# Shaping a minibinder for a C1s Sushi domain

How can a helical binder grip a surface of strands where greasy, polar and charged side chains lie side by side? It must cover nonpolar atoms while giving partners to any polar groups it shields from water. That is the problem posed by this site on a Sushi domain of mouse complement C1s-1 subcomponent.

Target sequence: ISCAKKITANSTWEPDKAKYVFKDVVKITCVDGFEVVEGHVSSTSYYSTCQSDGQWSNSGLKCQP

Starting 94-residue minibinder: SRALRIANTLVENILELIEEGVSRRRVRRVFEEKAKNAPPKKKVAYRRFAREVEKAESGEEVARRLKRAFREGERAGRAQAYLDPLWAVAMELQ

The two are predicted to dock like this:
């Protein structure tokens, strides 16, 4: 199972790979001036896992000003 | 929690590397080496994880101990400070 790198606005991904496989975990860091909010908590980064269906977890999160 | 699911995945990835031949001693050393330059909250987490690896007698015990240490950090309100070290070490070892 593989997951495609997603173009995500206002953020960078680590590690940067051509192809991700099941259970790979990426750290998504918001560019300066942006943050991700989950409930009442904000942060400058979040994690996403390549899932068994080929989709990234936490796909509803985004970096916002 | 979502943070716990990420942590568990990272710990299982570390266990898989141990099963493929990465020594527990190397895992401990990487946690310790990264602690040297870490900010205070992450330094605490890195050192806690290094101690848990040192106490473990198998890869499976490493996984159980790392997951327990993460849960304790999360309950203390420090989930990110404990997640970042797990991610950094998993990346270094692969």
């Amino acid at each position: 199972i593989s997951c495609a790198k997603k173009i995500t606005a206002n953020s960078t991904w680590e590690p940067d790979k051509a192809k991700y496989v099941f259970k790979d975990v990426v750290k998504i860091t918001c560019v300066d001036g942006f943050e991700v909010v989950e409930g009442h908590v904000s942060s400058t980064s979040y994690y996403s896992t390549c899932q068994s269906d080929g989709q990234w977890s936490n796909s509803g999160l985004k970096c916002q000003p | 929690s979502r943070a716990l699911r990420i942590a568990n995945t990272l710990v299982e990835n570390i266990l898989e590397l141990i099963e493929e031949g990465v020594s527990r001693r190397r895992v401990r050393r990487v946690f310790e080496e990264k602690a040297k330059n870490a900010p205070p909250k992450k330094k605490v987490a890195y050192r806690r994880f290094a101690r848990e690896v040192e106490k473990a007698e198998s890869g499976e015990e490493v996984a159980r101990r790392l997951k327990r240490a993460f849960r304790e950090g999360e309950r203390a309100g420090r989930a990110q400070a404990y997640l970042d070290p797990l991610w950094a070490v998993a990346m270094e070892l692969q």

All structures here are modelled, and all effects on binding are predicted from them, not measured.

The binder initially meets the target through helices 1 and 5. Each trial alters the working design, the best so far. Residues belong to the binder unless marked as the target's.

## Trial 1: R2Y+I6L

What do tyrosine and leucine do in helix 1? The pair ranks far worse than the start. R2's salt bridge with target E38 gives way to Y2's hydrogen bond to the target's Y47 backbone and contact with its N58. L6 touches target V25 as well as Y47, but T9, Q80 and L83 lose contacts. Neither replacement can be blamed alone.

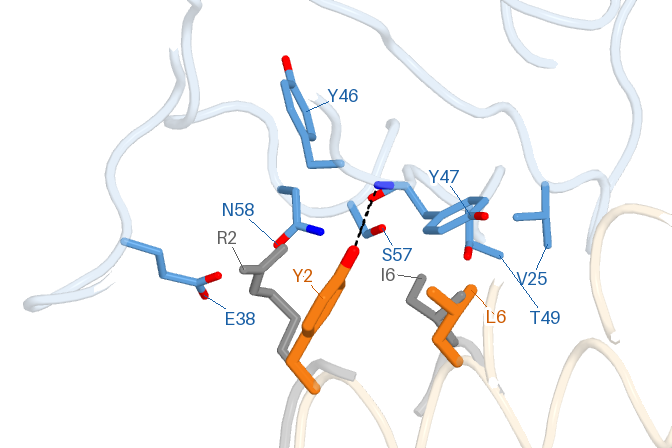
R2Y+I6L near target V25, E38, Y47 and N58, with old side chains gray, new ones orange and target residues blue. These views use one predicted model apiece and draw its polar contacts as dashes; the text follows the consensus of the predictions, so the two can differ.

## Trial 2: D84Y

Can tyrosine replace this helix 5 aspartate? The modelled interaction gets much weaker. D84 forms a salt bridge with target K27 and a hydrogen bond with target Y47, whereas Y84 only rests against that lysine. Q80 also loses its bond to target S45. A small polar partner seems better suited here.

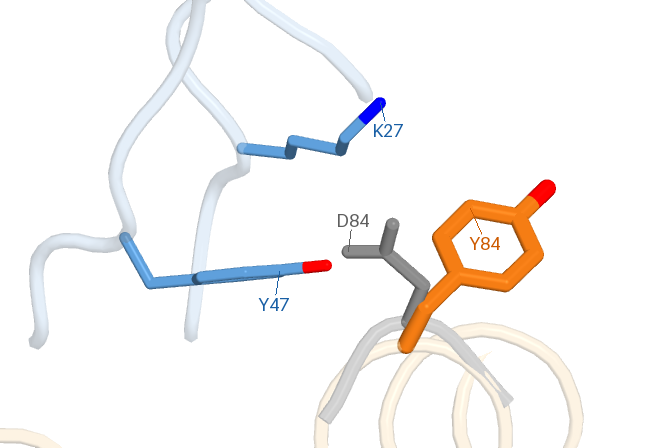
D84Y beside target K27 and Y47.

## Trial 3: L10A+Q80A

What follows from an alanine in each contacting helix? The variant falls far behind in the prediction and has no reliable placement. L10 ordinarily covers target V25, and Q80 hydrogen-bonds to target S45. Alanine is probably too short for either role, though the effects cannot be separated.

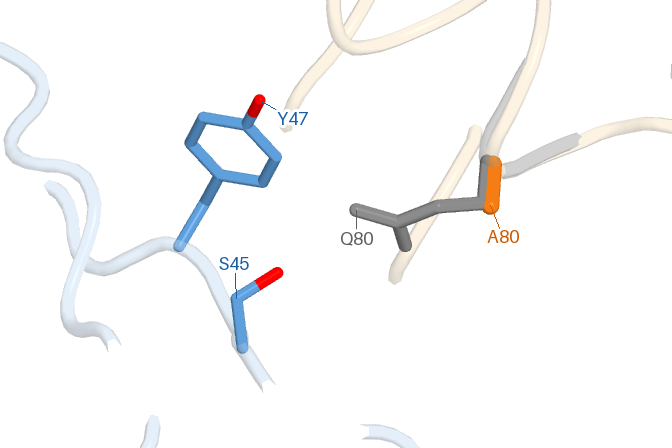
Q80A overlaid on the earlier pose, near target S45 and Y47.

## Trial 4: T9S+E12Y+W87Y

How do a serine and two tyrosines fare? Together they outperform the start in silico and enter the working design.

In helix 1, S9 keeps T9's contact with target K23, leaves target V25 and hydrogen-bonds to target T49. Y12 also lies against target K23, whereas E12 has no steady partner. In helix 5, Y87 preserves tryptophan's packing with target V25, K27 and Y47, but the backbone hydrogen bond moves from target V25 to E14.

Elsewhere, R5 gains target T49 and Q51, and I6 gains target S48. Target K27 loses both its like-charged neighbour, binder K42, and its salt bridge with binder D84, while Q80 releases target S45. The benefit may come from a better seated helix 1, but no single replacement earns the credit.

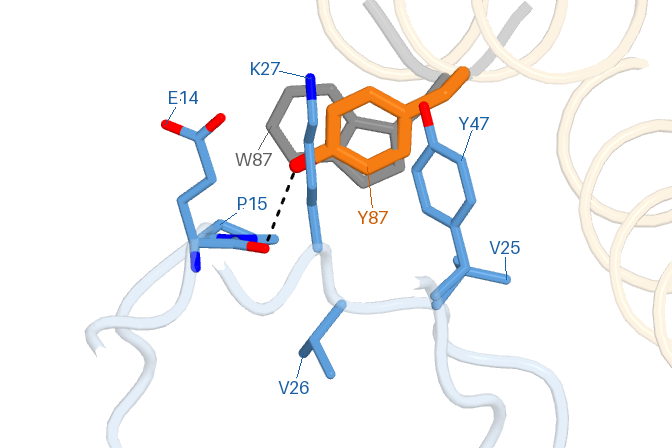
W87Y among target E14, V25, K27 and Y47.

## Trial 5: Y12H+L83M+Y87H

What about two histidines and a methionine? This combination ranks far worse, and its position on the target is uncertain. It alters Y12 at target K23, along with L83 and Y87, which meet target Y47 from helix 5. Smaller, more polar rings and a more flexible chain may pack less well.

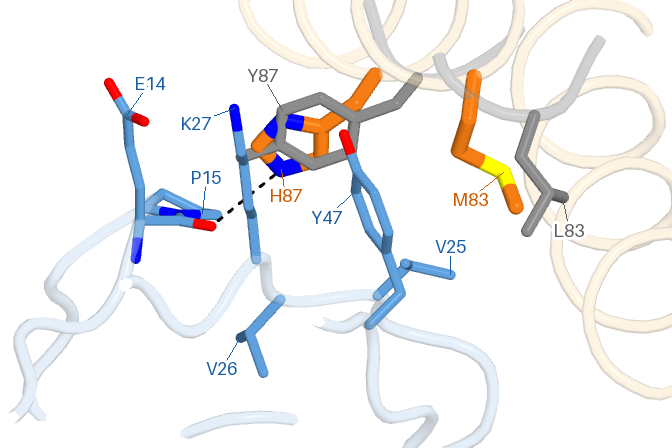
L83M+Y87H near target E14, V25, K27 and Y47.

## Trial 6: Y87F

Does this tyrosine's hydroxyl matter? The ranking hardly moves without it, and Y87 stays. F87 cannot hydrogen-bond to the target's E14 backbone, but it adds packing with target E14, P15 and V26, which may compensate.

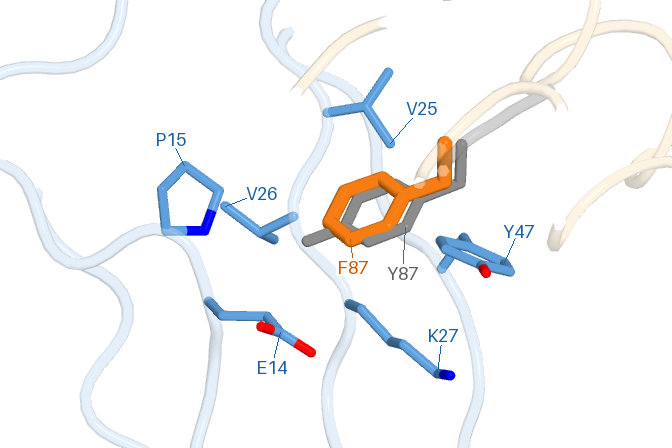
Y87F among target E14, P15, V25, V26, K27 and Y47.

## Trial 7: Q80R

How does arginine compare with glutamine in helix 5? It comes out ahead in the prediction and is kept. By now Q80 only grazes target Y47. R80 lies against that ring and hydrogen-bonds to both the backbone and side chain of target S45. Its reach and donor groups apparently outweigh the nearby positive charge of target K27.

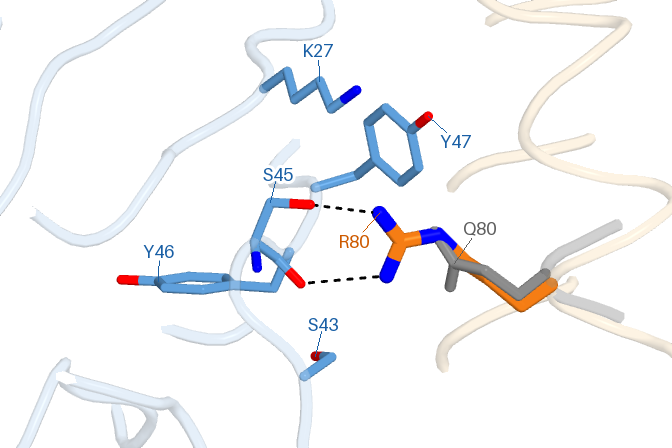
Q80R near target K27, S45 and Y47.

## Trial 8: R2Y+L83F+Y87A

What if two rings are added and another removed? The variant underperforms badly in silico, with no dependable binding geometry. R2 is by now peripheral, while L83 and Y87 both press on target Y47. Deleting the ring at 87 is a plausible cause, but the other replacements may contribute.

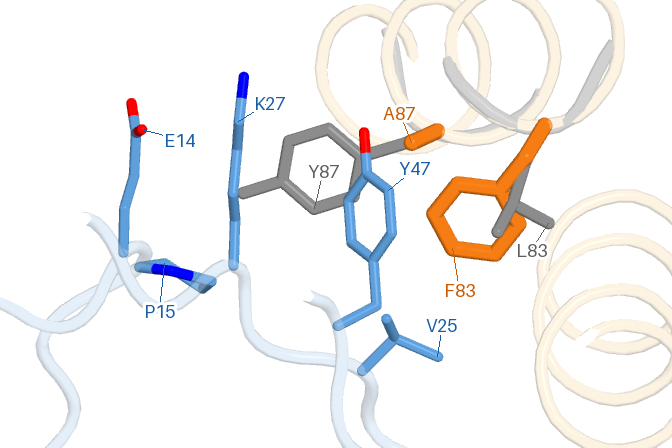
L83F+Y87A overlaid on the earlier pose, near target E14, V25, K27 and Y47.

## Trial 9: I6Y

Does tyrosine suit position 6 of helix 1? This variant is expected to be a much weaker binder. I6 nestles against target Y47, S48 and T49. A large ring may crowd that strand, although the model is too uncertain to show how.

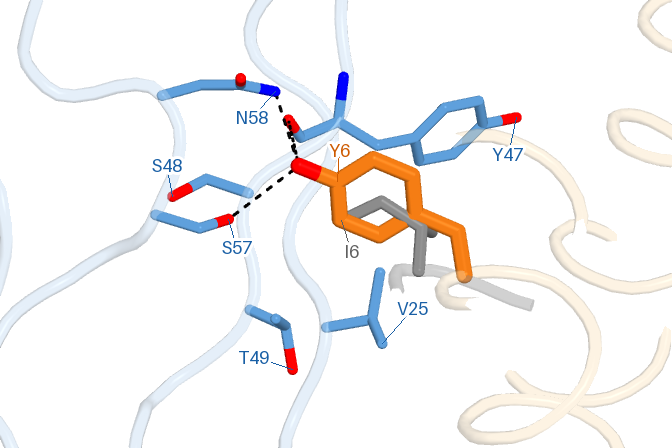
I6Y beside target Y47, S48 and T49.

## Trial 10: L10Y+R80Y

How does a new tyrosine on each contacting helix perform? The pair ranks far worse and yields no trustworthy arrangement. Y10 may be too bulky for leucine's place on target V25, and Y80 is unlikely to reproduce arginine's bonds to target S45.

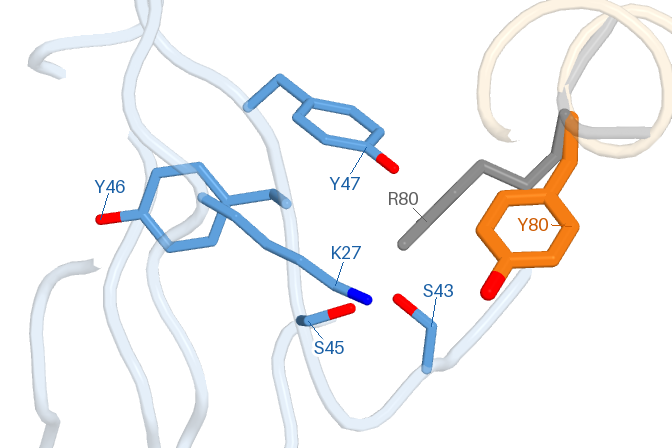
R80Y overlaid on the earlier pose, near target K27, S45 and Y47.

## Trial 11: R2K

Is lysine any different from arginine at the start of helix 1? The prediction is about level, so R2 remains. R2 merely brushes target E38, N58 and L61, and K2 only skims target N58, suggesting little is at stake.

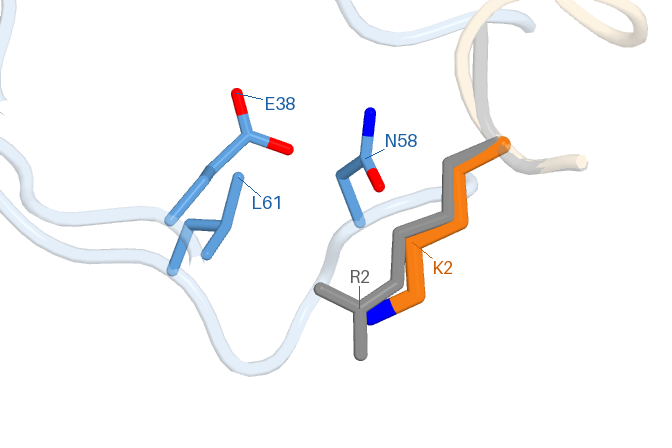
R2K near target E38, N58 and L61.

## Trial 12: I6L

What does leucine at position 6 do alone? The modelled interaction gets far weaker. Both isomers contact target Y47, S48 and T49, so the partners do not explain the drop. Isoleucine's branching close to the backbone may fit better, which could also bear on trial 1.

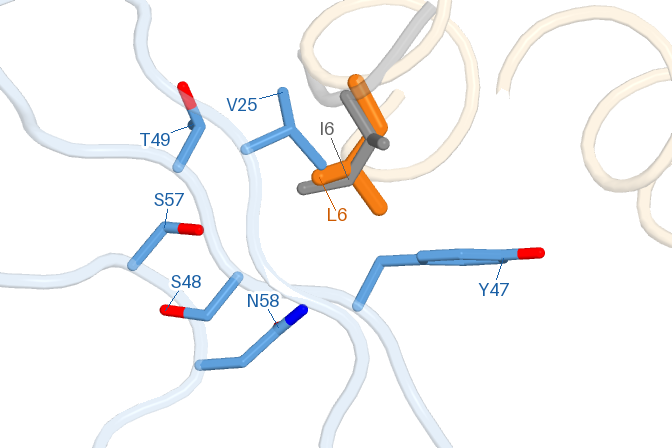
I6L beside target Y47, S48 and T49.

## Trial 13: N13K+R80H+L83F

How do lysine, histidine and phenylalanine act together? They come out far behind in the prediction, with no clear docking position. At risk are the hydrogen bond from N13 in helix 1 to the target's K23 backbone, R80's reach to target S45 and L83's fit on target Y47. Any of these could matter.

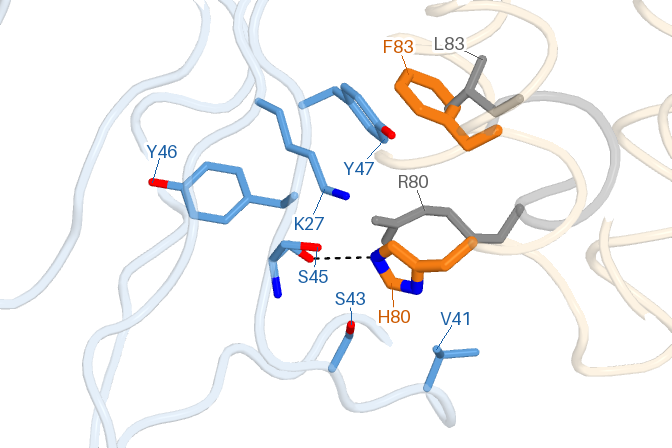
R80H+L83F near target K27, S45 and Y47.

## Trial 14: R2H

What does histidine offer at position 2? It ranks about the same and is not adopted. Where arginine makes glancing contacts, H2 leans on target N58 and hydrogen-bonds to it. Such a bond may only repay the cost of displacing water.

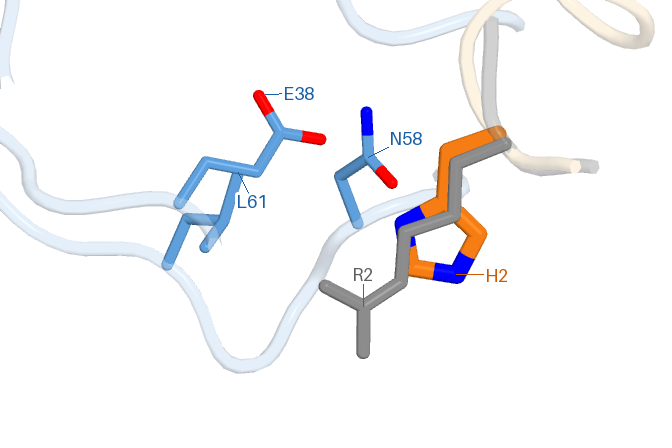
R2H near target E38, N58 and L61.

## Trial 15: D84I

Can position 84 take isoleucine? The result is expected to be a far weaker binder and cannot be placed with confidence. D84 no longer has its salt bridge in the working design, but still hydrogen-bonds to target Y47. Isoleucine cannot do so, and trial 2 also loses this bond, suggesting that it matters.

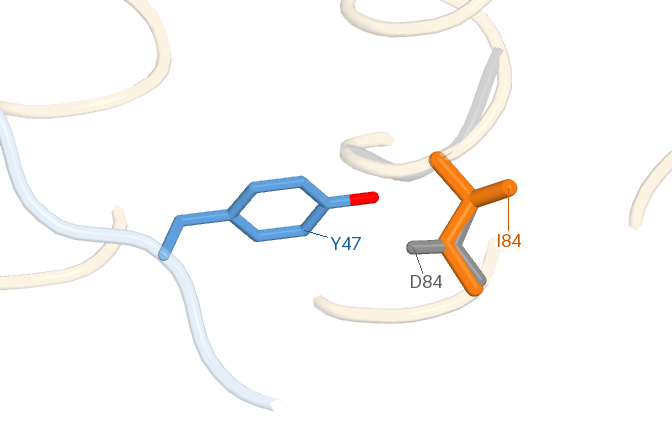
D84I overlaid on the earlier pose, beside target Y47.

## Trial 16: R2P+A90L

What happens with proline early in helix 1 and leucine late in helix 5? The pair ranks better and is carried forward. Like arginine, P2 only grazes the target, and neither A90 nor L90 has a steady partner. R5 gains packing with target Q51, while Y87 loses it with target V25. These contacts do not readily explain the gain. Proline may suit a helix's first turn, but neither replacement is tested alone.

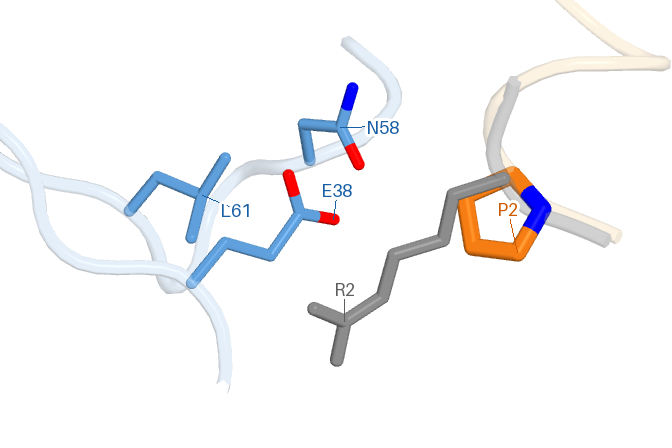
R2P near target E38, N58 and L61.

## The resulting design

The best design carries R2P+T9S+E12Y+Q80R+W87Y+A90L. It ranks far better than the start, and its interface is predicted with confidence.

Final sequence: SPALRIANSLVYNILELIEEGVSRRRVRRVFEEKAKNAPPKKKVAYRRFAREVEKAESGEEVARRLKRAFREGERAGRARAYLDPLYAVLMELQ

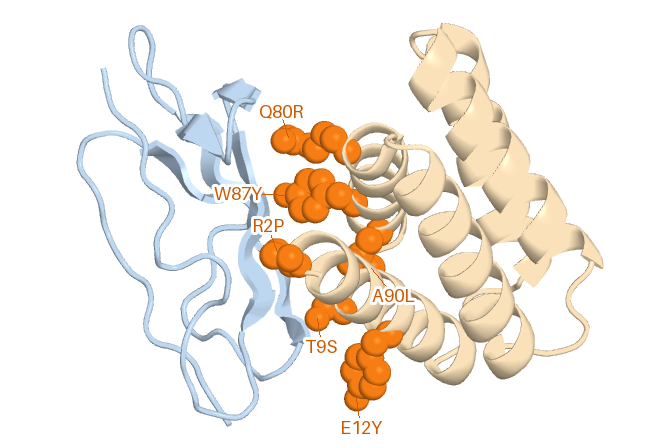
The final complex, with the target pale blue, the binder pale orange and side chains that differ from the start as orange spheres.

## What this target wants

The predictions favor surrounding target Y47 with nonpolar packing and well-placed hydrogen bonds. On helix 5, that means a long donor at 80 that also reaches target S45, leucine at 83, a small acceptor such as aspartate at 84, and tyrosine or phenylalanine at 87.

On helix 1, they favor isoleucine specifically at 6. Around it, R5 and the small S9 hydrogen-bond to target Q51 and T49, L10 covers target V25, and aromatic Y12 and polar N13 engage target K23. These supporting roles, like that of L83, are not tested individually. Position 2 tolerates several side chains.

The predictions argue against leucine or tyrosine at 6 and bulky hydrophobic residues at 84. Less certainly, because the evidence comes from combined replacements, avoid resizing L10, replacing L83 or N13, putting a ring at 80, or shrinking 87 to histidine or alanine.